Substitutions in an antibody Fv modeled against a VOC family protein

The target was a VOC family protein from Pseudomonadota, possibly a single domain of it. Its site comprised a helical face bearing arginine, glutamate and small hydrophobic residues, and an adjoining strand region. All structures and binding outcomes here were computed predictions, and none was measured in an assay.

Target sequence: MSREQQRRNLPVWFEIPVSDMPRAIRFYEILFQSSLIRQNAGPMDLAVFPRRDEGGTTGCLARGEMLKPGSDGTVVYLNADPLLDQALERVRAAGGEVLVPRTELPDDIGCFALFRDCEGNRIGLHALA

Starting Fv: VH: DVQLQESGPSLVKPSQTLSLTCSVTGDSIINNEWSWIRKFPGNRLEYMGYVFSEEDIFYNPSLKSRISITRDTSKNQYYLDLNSVTTEDTATYYCANLSRGYWGQGTLVTVSA VL: DIVLTQSPATLSVTPGNSVSLSCRASQSILLFLHWYQQKSHESPRLLIKYANMLMSGIPSRFRGRGRGTRFRLSINSVETEDFGMYFCQQVLTDNYTFGGGTKLEIK

Co-folded model of the target and the binder:
Amino acid sequence: MSREQQRRNLPVWFEIPVSDMPRAIRFYEILFQSSLIRQNAGPMDLAVFPRRDEGGTTGCLARGEMLKPGSDGTVVYLNADPLLDQALERVRAAGGEVLVPRTELPDDIGCFALFRDCEGNRIGLHALA
Amino acid sequence: DVQLQESGPSLVKPSQTLSLTCSVTGDSIINNEWSWIRKFPGNRLEYMGYVFSEEDIFYNPSLKSRISITRDTSKNQYYLDLNSVTTEDTATYYCANLSRGYWGQGTLVTVSA
Amino acid sequence: DIVLTQSPATLSVTPGNSVSLSCRASQSILLFLHWYQQKSHESPRLLIKYANMLMSGIPSRFRGRGRGTRFRLSINSVETEDFGMYFCQQVLTDNYTFGGGTKLEIK
């Protein structure tokens, strides 16, 4: 087993709370131009984002009794490569709201933005351009 | 490979219940939404509803007094029951996983005396 | 209910020419529209999700455009296998509705 197969990112999973799963799936499928896989996990209803590469972190939309959409708390920043402004346009087109527009970061770290999704969650985006 | 196949009667009398089965192979129906759609003579399509779980089912409001969609995960099948049919329910009935674009071949059900 | 109106009902075209099919929604559905093709004696085939997202395995001659209430499906250089029925479907709400269809036939 290689050292790379044993290494894991500090975050290994994320969950975005949703109350209307079909609506949320449609929003995020437009935003990321990809299909989510809806899964029944007992008391939880999940829609899983496809992995972008082997061993990378992914996460899901999640509906469950203890999960409430909102704009408070932890903010996850999702990969919006190749172009952040194109992802932001898809946010608007799918009915979301841009909260912080494309903002450059120093030292070639890239750029970020914040948006409000169809459920009212505050979500970050990051891209290199 | 995922396959869906409808089965059931091709002829139903008015006022009776139309009952169809969708058998799914190559994937488990525990996950995803599983739908029924019908196509009337004249090529009009109507979405009837889906089942995701016993607590998460959608019915087209125009049908909700007559329709039931249920599943049996141990048989990997899901079902359509449409009560009190009339000749206007004559259509080709499809089962489908719409999000992934999988459809059955369709079954024509004729409602006549 | 959200009503989708497709036009024209029938479109005759010579193979090699290009066509554009229209779908109009009774209210804004943003980008929440899918396109299907259905040939005789076949099940519907999903061509495009969300107005412009071309499904895997669908030829690039198919293109979707539009948002809000007006949507179009374009087929560049129509091929003989393209003849059949085309339907739009709104997916803004779970009460999905379909357009009445456009029949694409050989001129």
């Amino acid at each position: 087993m290689s050292r790379e197969q044993q290494r894991r990112n500090l975050p290994v999973w994320f969950e975005i709370p949703v109350s209307d799963m079909p609506r949320a799936i449609r929003f995020y499928e437009i935003l990321f131009q990809s299909s989510l896989i809806r899964q029944n996990a007992g008391p939880m209803d999940l829609a899983v984002f496809p992995r972008r590469d082997e061993g990378g972190t992914t996460g899901c939309l999640a509906r469950g009794e203890m999960l409430k959409p909102g704009s408070d708390g932890t903010v996850v920043y999702l990969n919006a490569d190749p172009l952040l402004d194109q992802a932001l346009e898809r946010v608007r087109a799918a009915g979301g709201e841009v909260l912080v527009p494309r903002t450059e970061l120093p030292d070639d770290i890239g750029c970020f933005a914040l948006f409000r999704d169809c459920e009212g969650n505050r979500i970050g985006l990051h891209a290199l351009a | 490979d995922v396959q869906l196949q409808e089965s059931g009667p091709s002829l139903v009398k008015p006022s009776q219940t139309l009952s169809l089965t969708c058998s799914v192979t190559g994937d488990s129906i525990i996950n995803n939404e599983w739908s029924w759609i019908r196509k009337f003579p004249g090529n009009r399509l109507e979405y009837m509803g889906y089942v995701f779980s016993e607590e998460d089912i959608f019915y087209n409001p125009s049908l909700k007094s007559r329709i039931s969609i249920t599943r049996d995960t141990s048989k990997n099948q899901y079902y359509l029951d449409l009560n009190s049919v009339t000749t206007e329910d004559t259509a080709t009935y499809y089962c489908a996983n719409l999000s992934r674009g999988y459809w059955g071949q369709g079954t024509l059900v004729t409602v006549s005396a | 209910d959200i009503v989708l109106t497709q036009s024209p009902a029938t479109l005759s075209v010579t193979p090699g020419n290009s066509v554009s099919l229209s779908c109009r929604a009774s209210q804004s559905i943003l980008l929440f529209l899918h396109w299907y093709q259905q040939k005789s004696h076949e099940s519907p085939r999903l061509l495009i999700k969300y107005a412009n997202m071309l499904m895997s395995g669908i030829p690039s001659r198919f293109r979707g455009r539009g948002r809000g209430t007006r949507f179009r499906l374009s087929i560049n250089s129509v091929e003989t296998e393209d003849f059949g029925m085309y339907f739009c479907q709104q997916v803004l709400t779970d009460n999905y509705t379909f357009g009445g269809g456009t029949k694409l036939e050989i001129k």

Numbering is sequential along each chain. Antibody residues are labeled heavy or light, and unlabeled residues belong to the target. The light chain initially covered the helical face, including R26, E29, I30, A93 and A94, while the heavy chain met the strand residues R38 to N40, D45 and R63. Each trial was compared with the parent sequence, the best design up to that point.

In trial 1, light V91->P was expected to weaken binding greatly. The CDR-L3 valine had packed against R26 and hydrogen-bonded to it through the backbone. The variant could not be placed reliably, perhaps because this position tolerated little change in shape. The substitution was dropped.

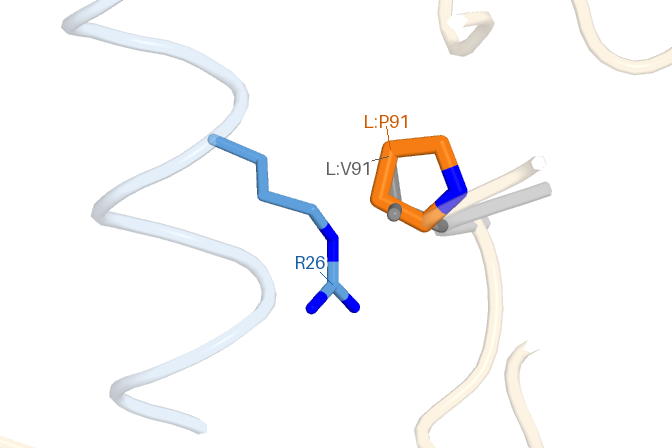
Light V91->P beside target R26, with the old side chain in gray, the new one in orange and target residues in blue. Here and below, any dashes link polar atoms that lie close in one sampled model; a bond that most other predictions lack is treated as absent in the text.

Modeling of trial 2 suggested that, upon heavy E33->F/light Y50->N, the binder lost much of its affinity. Phenylalanine could not replace the glutamate's salt bridge to R38, and asparagine lacked the ring that had lain against R26, E29 and I30. No dependable complex emerged, the two effects could not be separated, and neither substitution was kept.

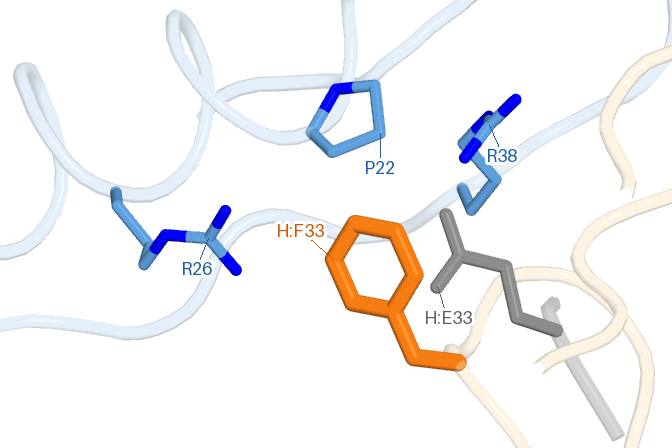
Heavy E33->F with target P22, R26 and R38.

In trial 3, light Y50->L alone rendered the modeled binder far less sticky and was rejected. Leucine still touched R26 and I30 but lost the tyrosine's packing and hydrogen bond with E29, and the CDR-H1 contacts along the strand rearranged. Hydrophobic bulk alone appeared insufficient at this CDR-L2 position.

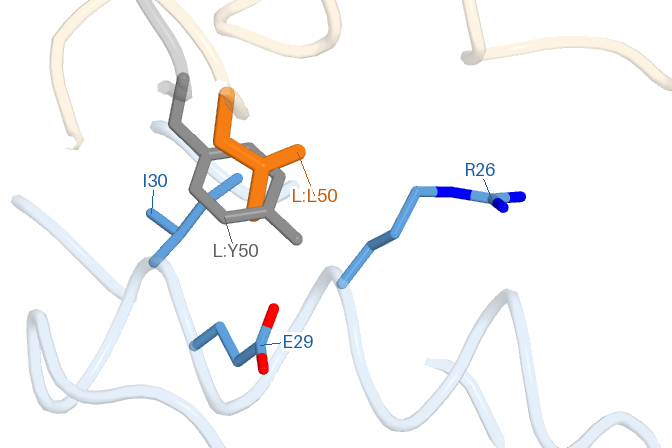
Light Y50->L with target R26, E29 and I30.

In trial 4, light L31->A/light L92->E was expected to improve binding, and it became the parent sequence. The CDR-L1 alanine gave up contact with I30 but still packed on A93 and gained a backbone-to-backbone hydrogen bond with it. Light R67 also reached A93, suggesting a closer approach. The glutamate preserved the backbone hydrogen bond to R26. Neither substitution was tested alone.

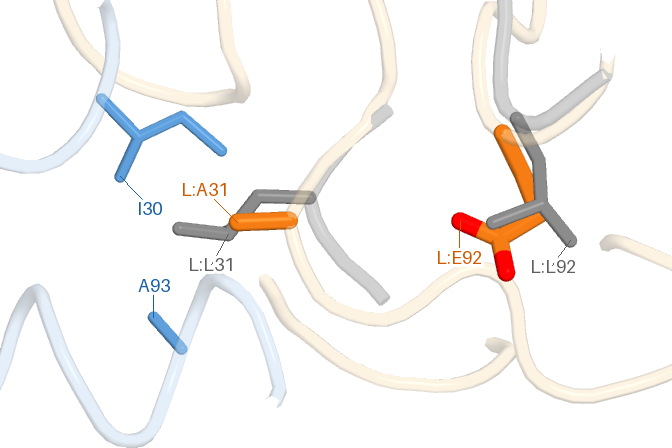
Light L31->A/light L92->E with target I30 and A93.

Modeling of trial 5 suggested that, upon light V91->W, the binder lost affinity, so valine stayed. Tryptophan kept both the packing and the backbone hydrogen bond with R26. The contacts therefore did not explain the loss, although the large ring may have fitted poorly.

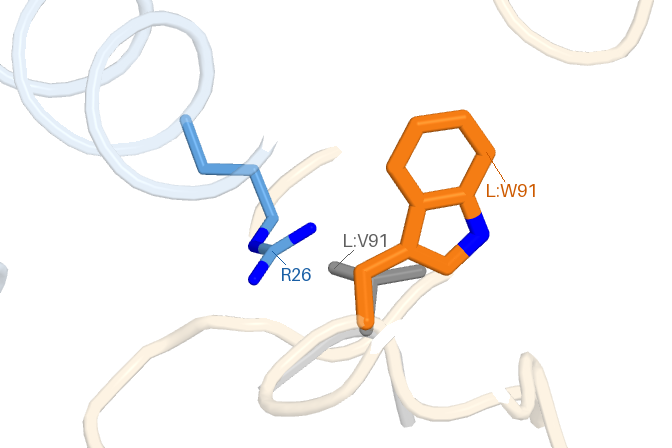
Light V91->W with target R26.

In trial 6, heavy F52->H/light V91->R made the predicted binder much less sticky and was discarded. No trustworthy binding geometry was found. The CDR-H2 phenylalanine had lain across R38, Q39, N40 and D45, a surface that the smaller, more polar histidine may have covered less well. The arginine would have put a positive charge next to R26. Either could have been responsible.

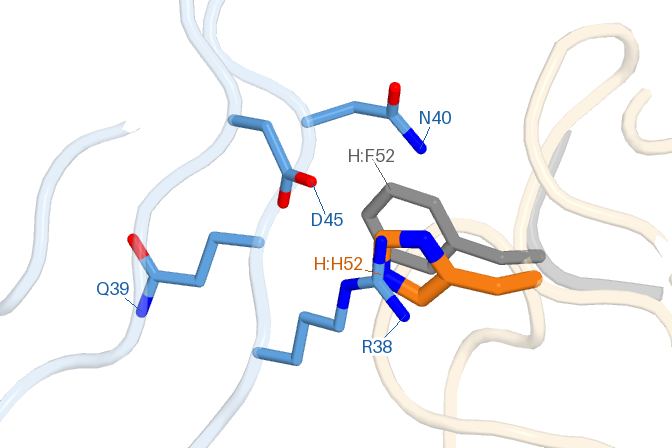
Heavy F52->H with target R38, Q39, N40 and D45, the variant being laid onto the earlier design's pose.

In trial 7, light F32->Y was expected to strengthen binding and was carried forward. The ring remained against R26, I30 and A94, while the variant gained a hydrogen bond to the A94 backbone, presumably through the added hydroxyl. This apparently outweighed the loss of the backbone hydrogen bond from light E92 to R26.

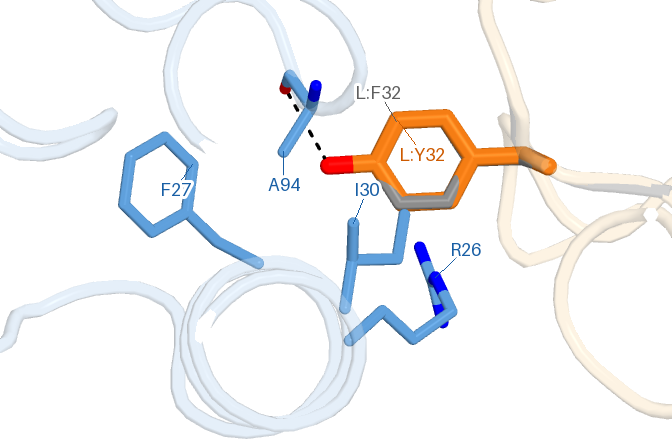
Light F32->Y with target R26, F27, I30 and A94.

Modeling of trial 8 suggested that, upon light T93->D, the binder roughly retained its affinity. Both residues only grazed R26, so the new negative charge seemed to contribute little. The parent sequence was unchanged.

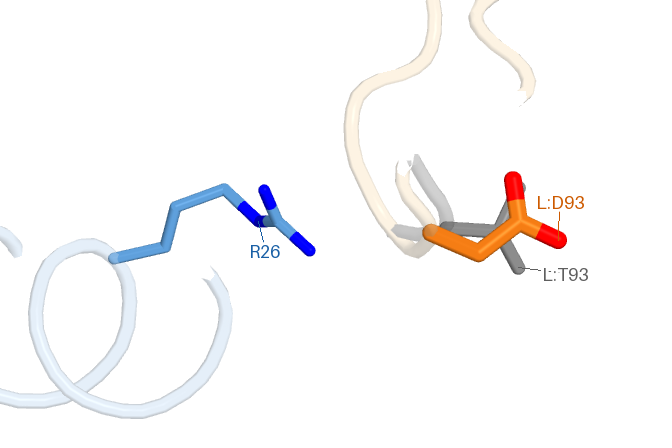
Light T93->D with target R26.

In trial 9, light A31->V/light Y50->Q left the modeled binder far less sticky, with no well-defined placement on the target. Branched valine may have crowded the backbone contact with A93, and glutamine, although able to hydrogen-bond, had no aromatic face for R26 and I30. Their separate effects were unknown, and both were dropped.

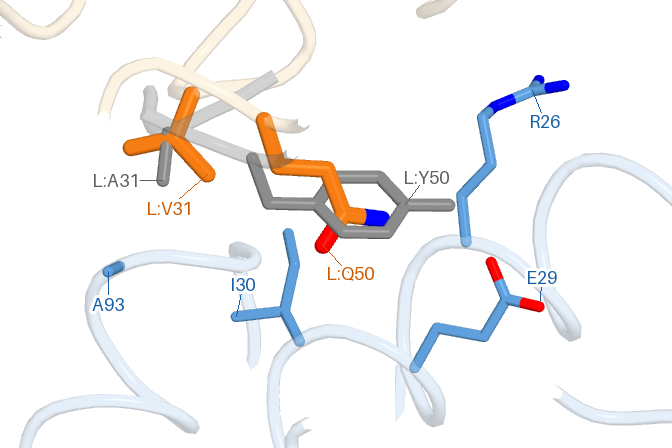
Light A31->V/light Y50->Q with target R26, E29, I30 and A93.

In trial 10, heavy E33->I/light A31->G was expected to weaken binding sharply and was not retained. Isoleucine touched P22 but lost the packing and salt bridge with R38. Glycine kept the backbone hydrogen bond to A93 without the methyl group's packing. Heavy N31 and heavy F52 also lost contact with Q39. Losses on both chains plausibly contributed.

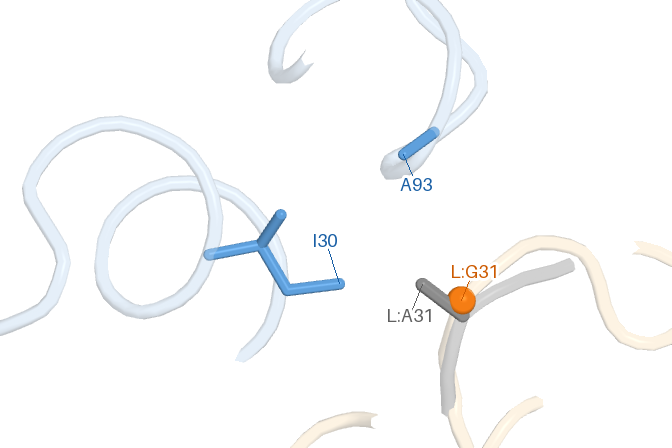
Light A31->G with target I30 and A93.

Modeling of trial 11 suggested that, upon heavy N31->R/heavy Y50->K/light T93->D, the binder gained affinity, and all three entered the parent sequence. Arginine packed on I37, replacing the asparagine's contact with Q39 and its hydrogen bond to the N40 backbone. Lysine replaced a tyrosine that had only brushed P22 and R38, and sat near the like-charged R26. The aspartate again made marginal contact. Its neutrality in trial 8 pointed toward the heavy substitutions, but neither was isolated, and the contacts did not clearly explain the gain.

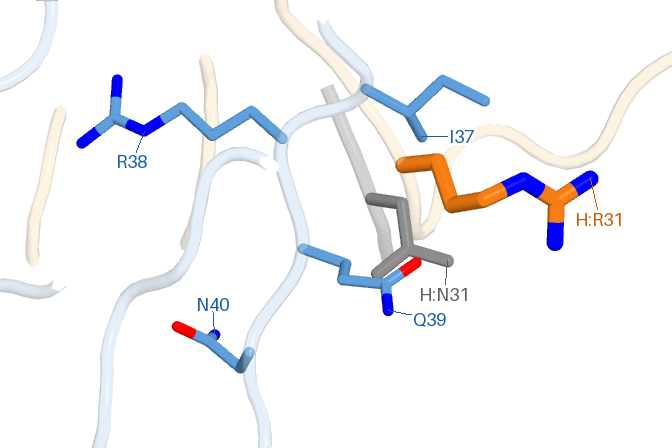
Heavy N31->R with target I37, R38, Q39 and N40.

In trial 12, light Y50->D rendered the binder far less sticky in the model and was rejected. Aspartate touched only I30, losing the packing on R26 and E29 and the hydrogen bond to E29. A new hydrogen bond from light Y96 to R26 did not compensate. As with leucine, the tyrosine's combination of ring and hydroxyl appeared to be missed.

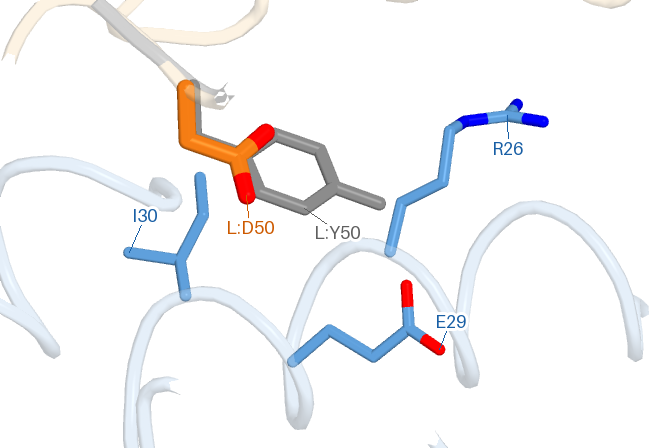
Light Y50->D with target R26, E29 and I30.

In trial 13, heavy S53->L/heavy D56->G/light Y50->I was expected to weaken binding severely, and none was kept. The complex was too uncertain to assign contacts. The serine had scarcely reached N40, but the aspartate had formed salt bridges with R38 and R63, which glycine could not make. Losing the light-chain tyrosine may have sufficed by itself.

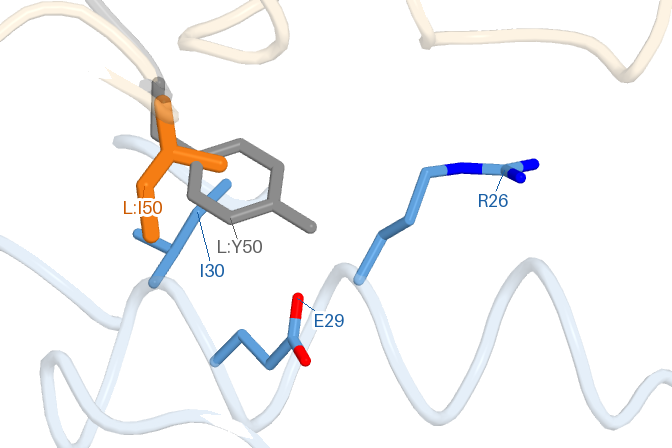
Light Y50->I with target R26, E29 and I30.

Modeling of trial 14 suggested that, upon heavy F52->D/light Y32->S/light Y50->L, the binder lost considerable affinity, so the parent sequence stood. Aspartate exchanged broad strand packing for a salt bridge with R38. Serine lost A94 and only skimmed R26 and I30, while leucine packed without hydrogen-bonding to E29. CDR-H1 also lost contacts with I37 and R38. New light-chain contacts with I30, S35 and G95 apparently could not offset the removal of the aromatic rings.

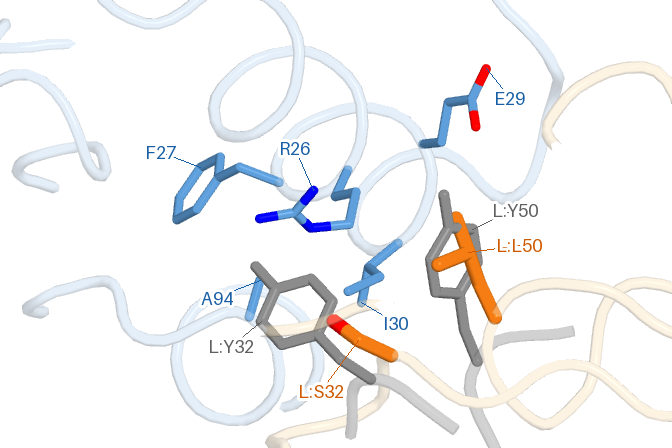
Light Y32->S/light Y50->L with target R26, F27, E29, I30 and A94.

In trial 15, heavy E33->D made the predicted binder about as sticky as before and was not adopted. The shorter acid kept the salt bridge to R38, suggesting that charge mattered more than length here.

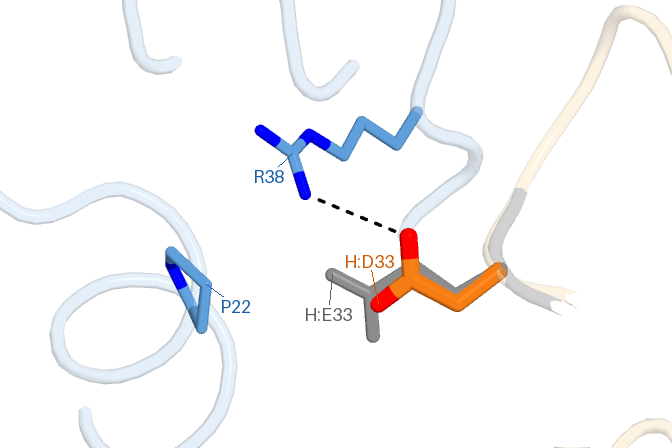
Heavy E33->D with target P22 and R38.

The best design was that of trial 11, carrying heavy N31->R/heavy Y50->K/light L31->A/light F32->Y/light L92->E/light T93->D. It was predicted to bind far better than the starting Fv, with a confidently modeled interface.

Final Fv: VH: DVQLQESGPSLVKPSQTLSLTCSVTGDSIIRNEWSWIRKFPGNRLEYMGKVFSEEDIFYNPSLKSRISITRDTSKNQYYLDLNSVTTEDTATYYCANLSRGYWGQGTLVTVSA VL: DIVLTQSPATLSVTPGNSVSLSCRASQSILAYLHWYQQKSHESPRLLIKYANMLMSGIPSRFRGRGRGTRFRLSINSVETEDFGMYFCQQVEDDNYTFGGGTKLEIK

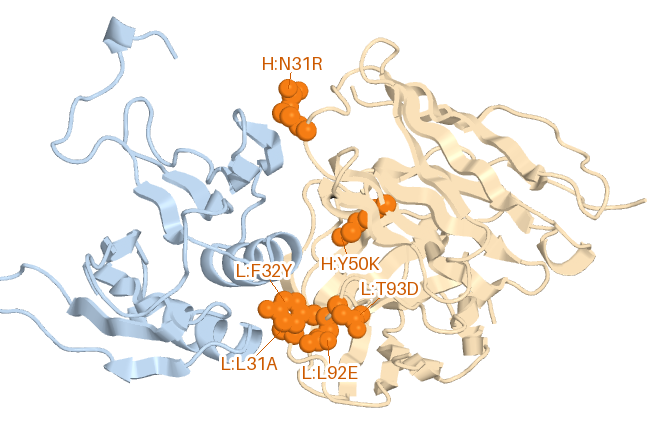
The final complex, with the target in pale blue, the binder in pale orange and side chains differing from the start as orange spheres.

On the helical face, the predictions favored tyrosines at light 50 and light 32, packing on R26 and I30 and hydrogen-bonding to E29 and the A94 backbone, respectively. They favored compact valine at light 91 and, with less direct evidence, alanine at light 31 against A93. Salt bridges from light K49 to E29, light R67 to E89 and light D94 to R26 persisted but were never tested.

On the strand, the predictions favored either acid at heavy 33 for R38. Phenylalanine at heavy 52, aspartate at heavy 56 and arginine at heavy 31 belonged to the best design, although these positions were varied only in combination. The changes to avoid, by these predictions, were replacing the interface rings with smaller residues, removing the acids facing R38, and placing proline or bulky side chains at light 91.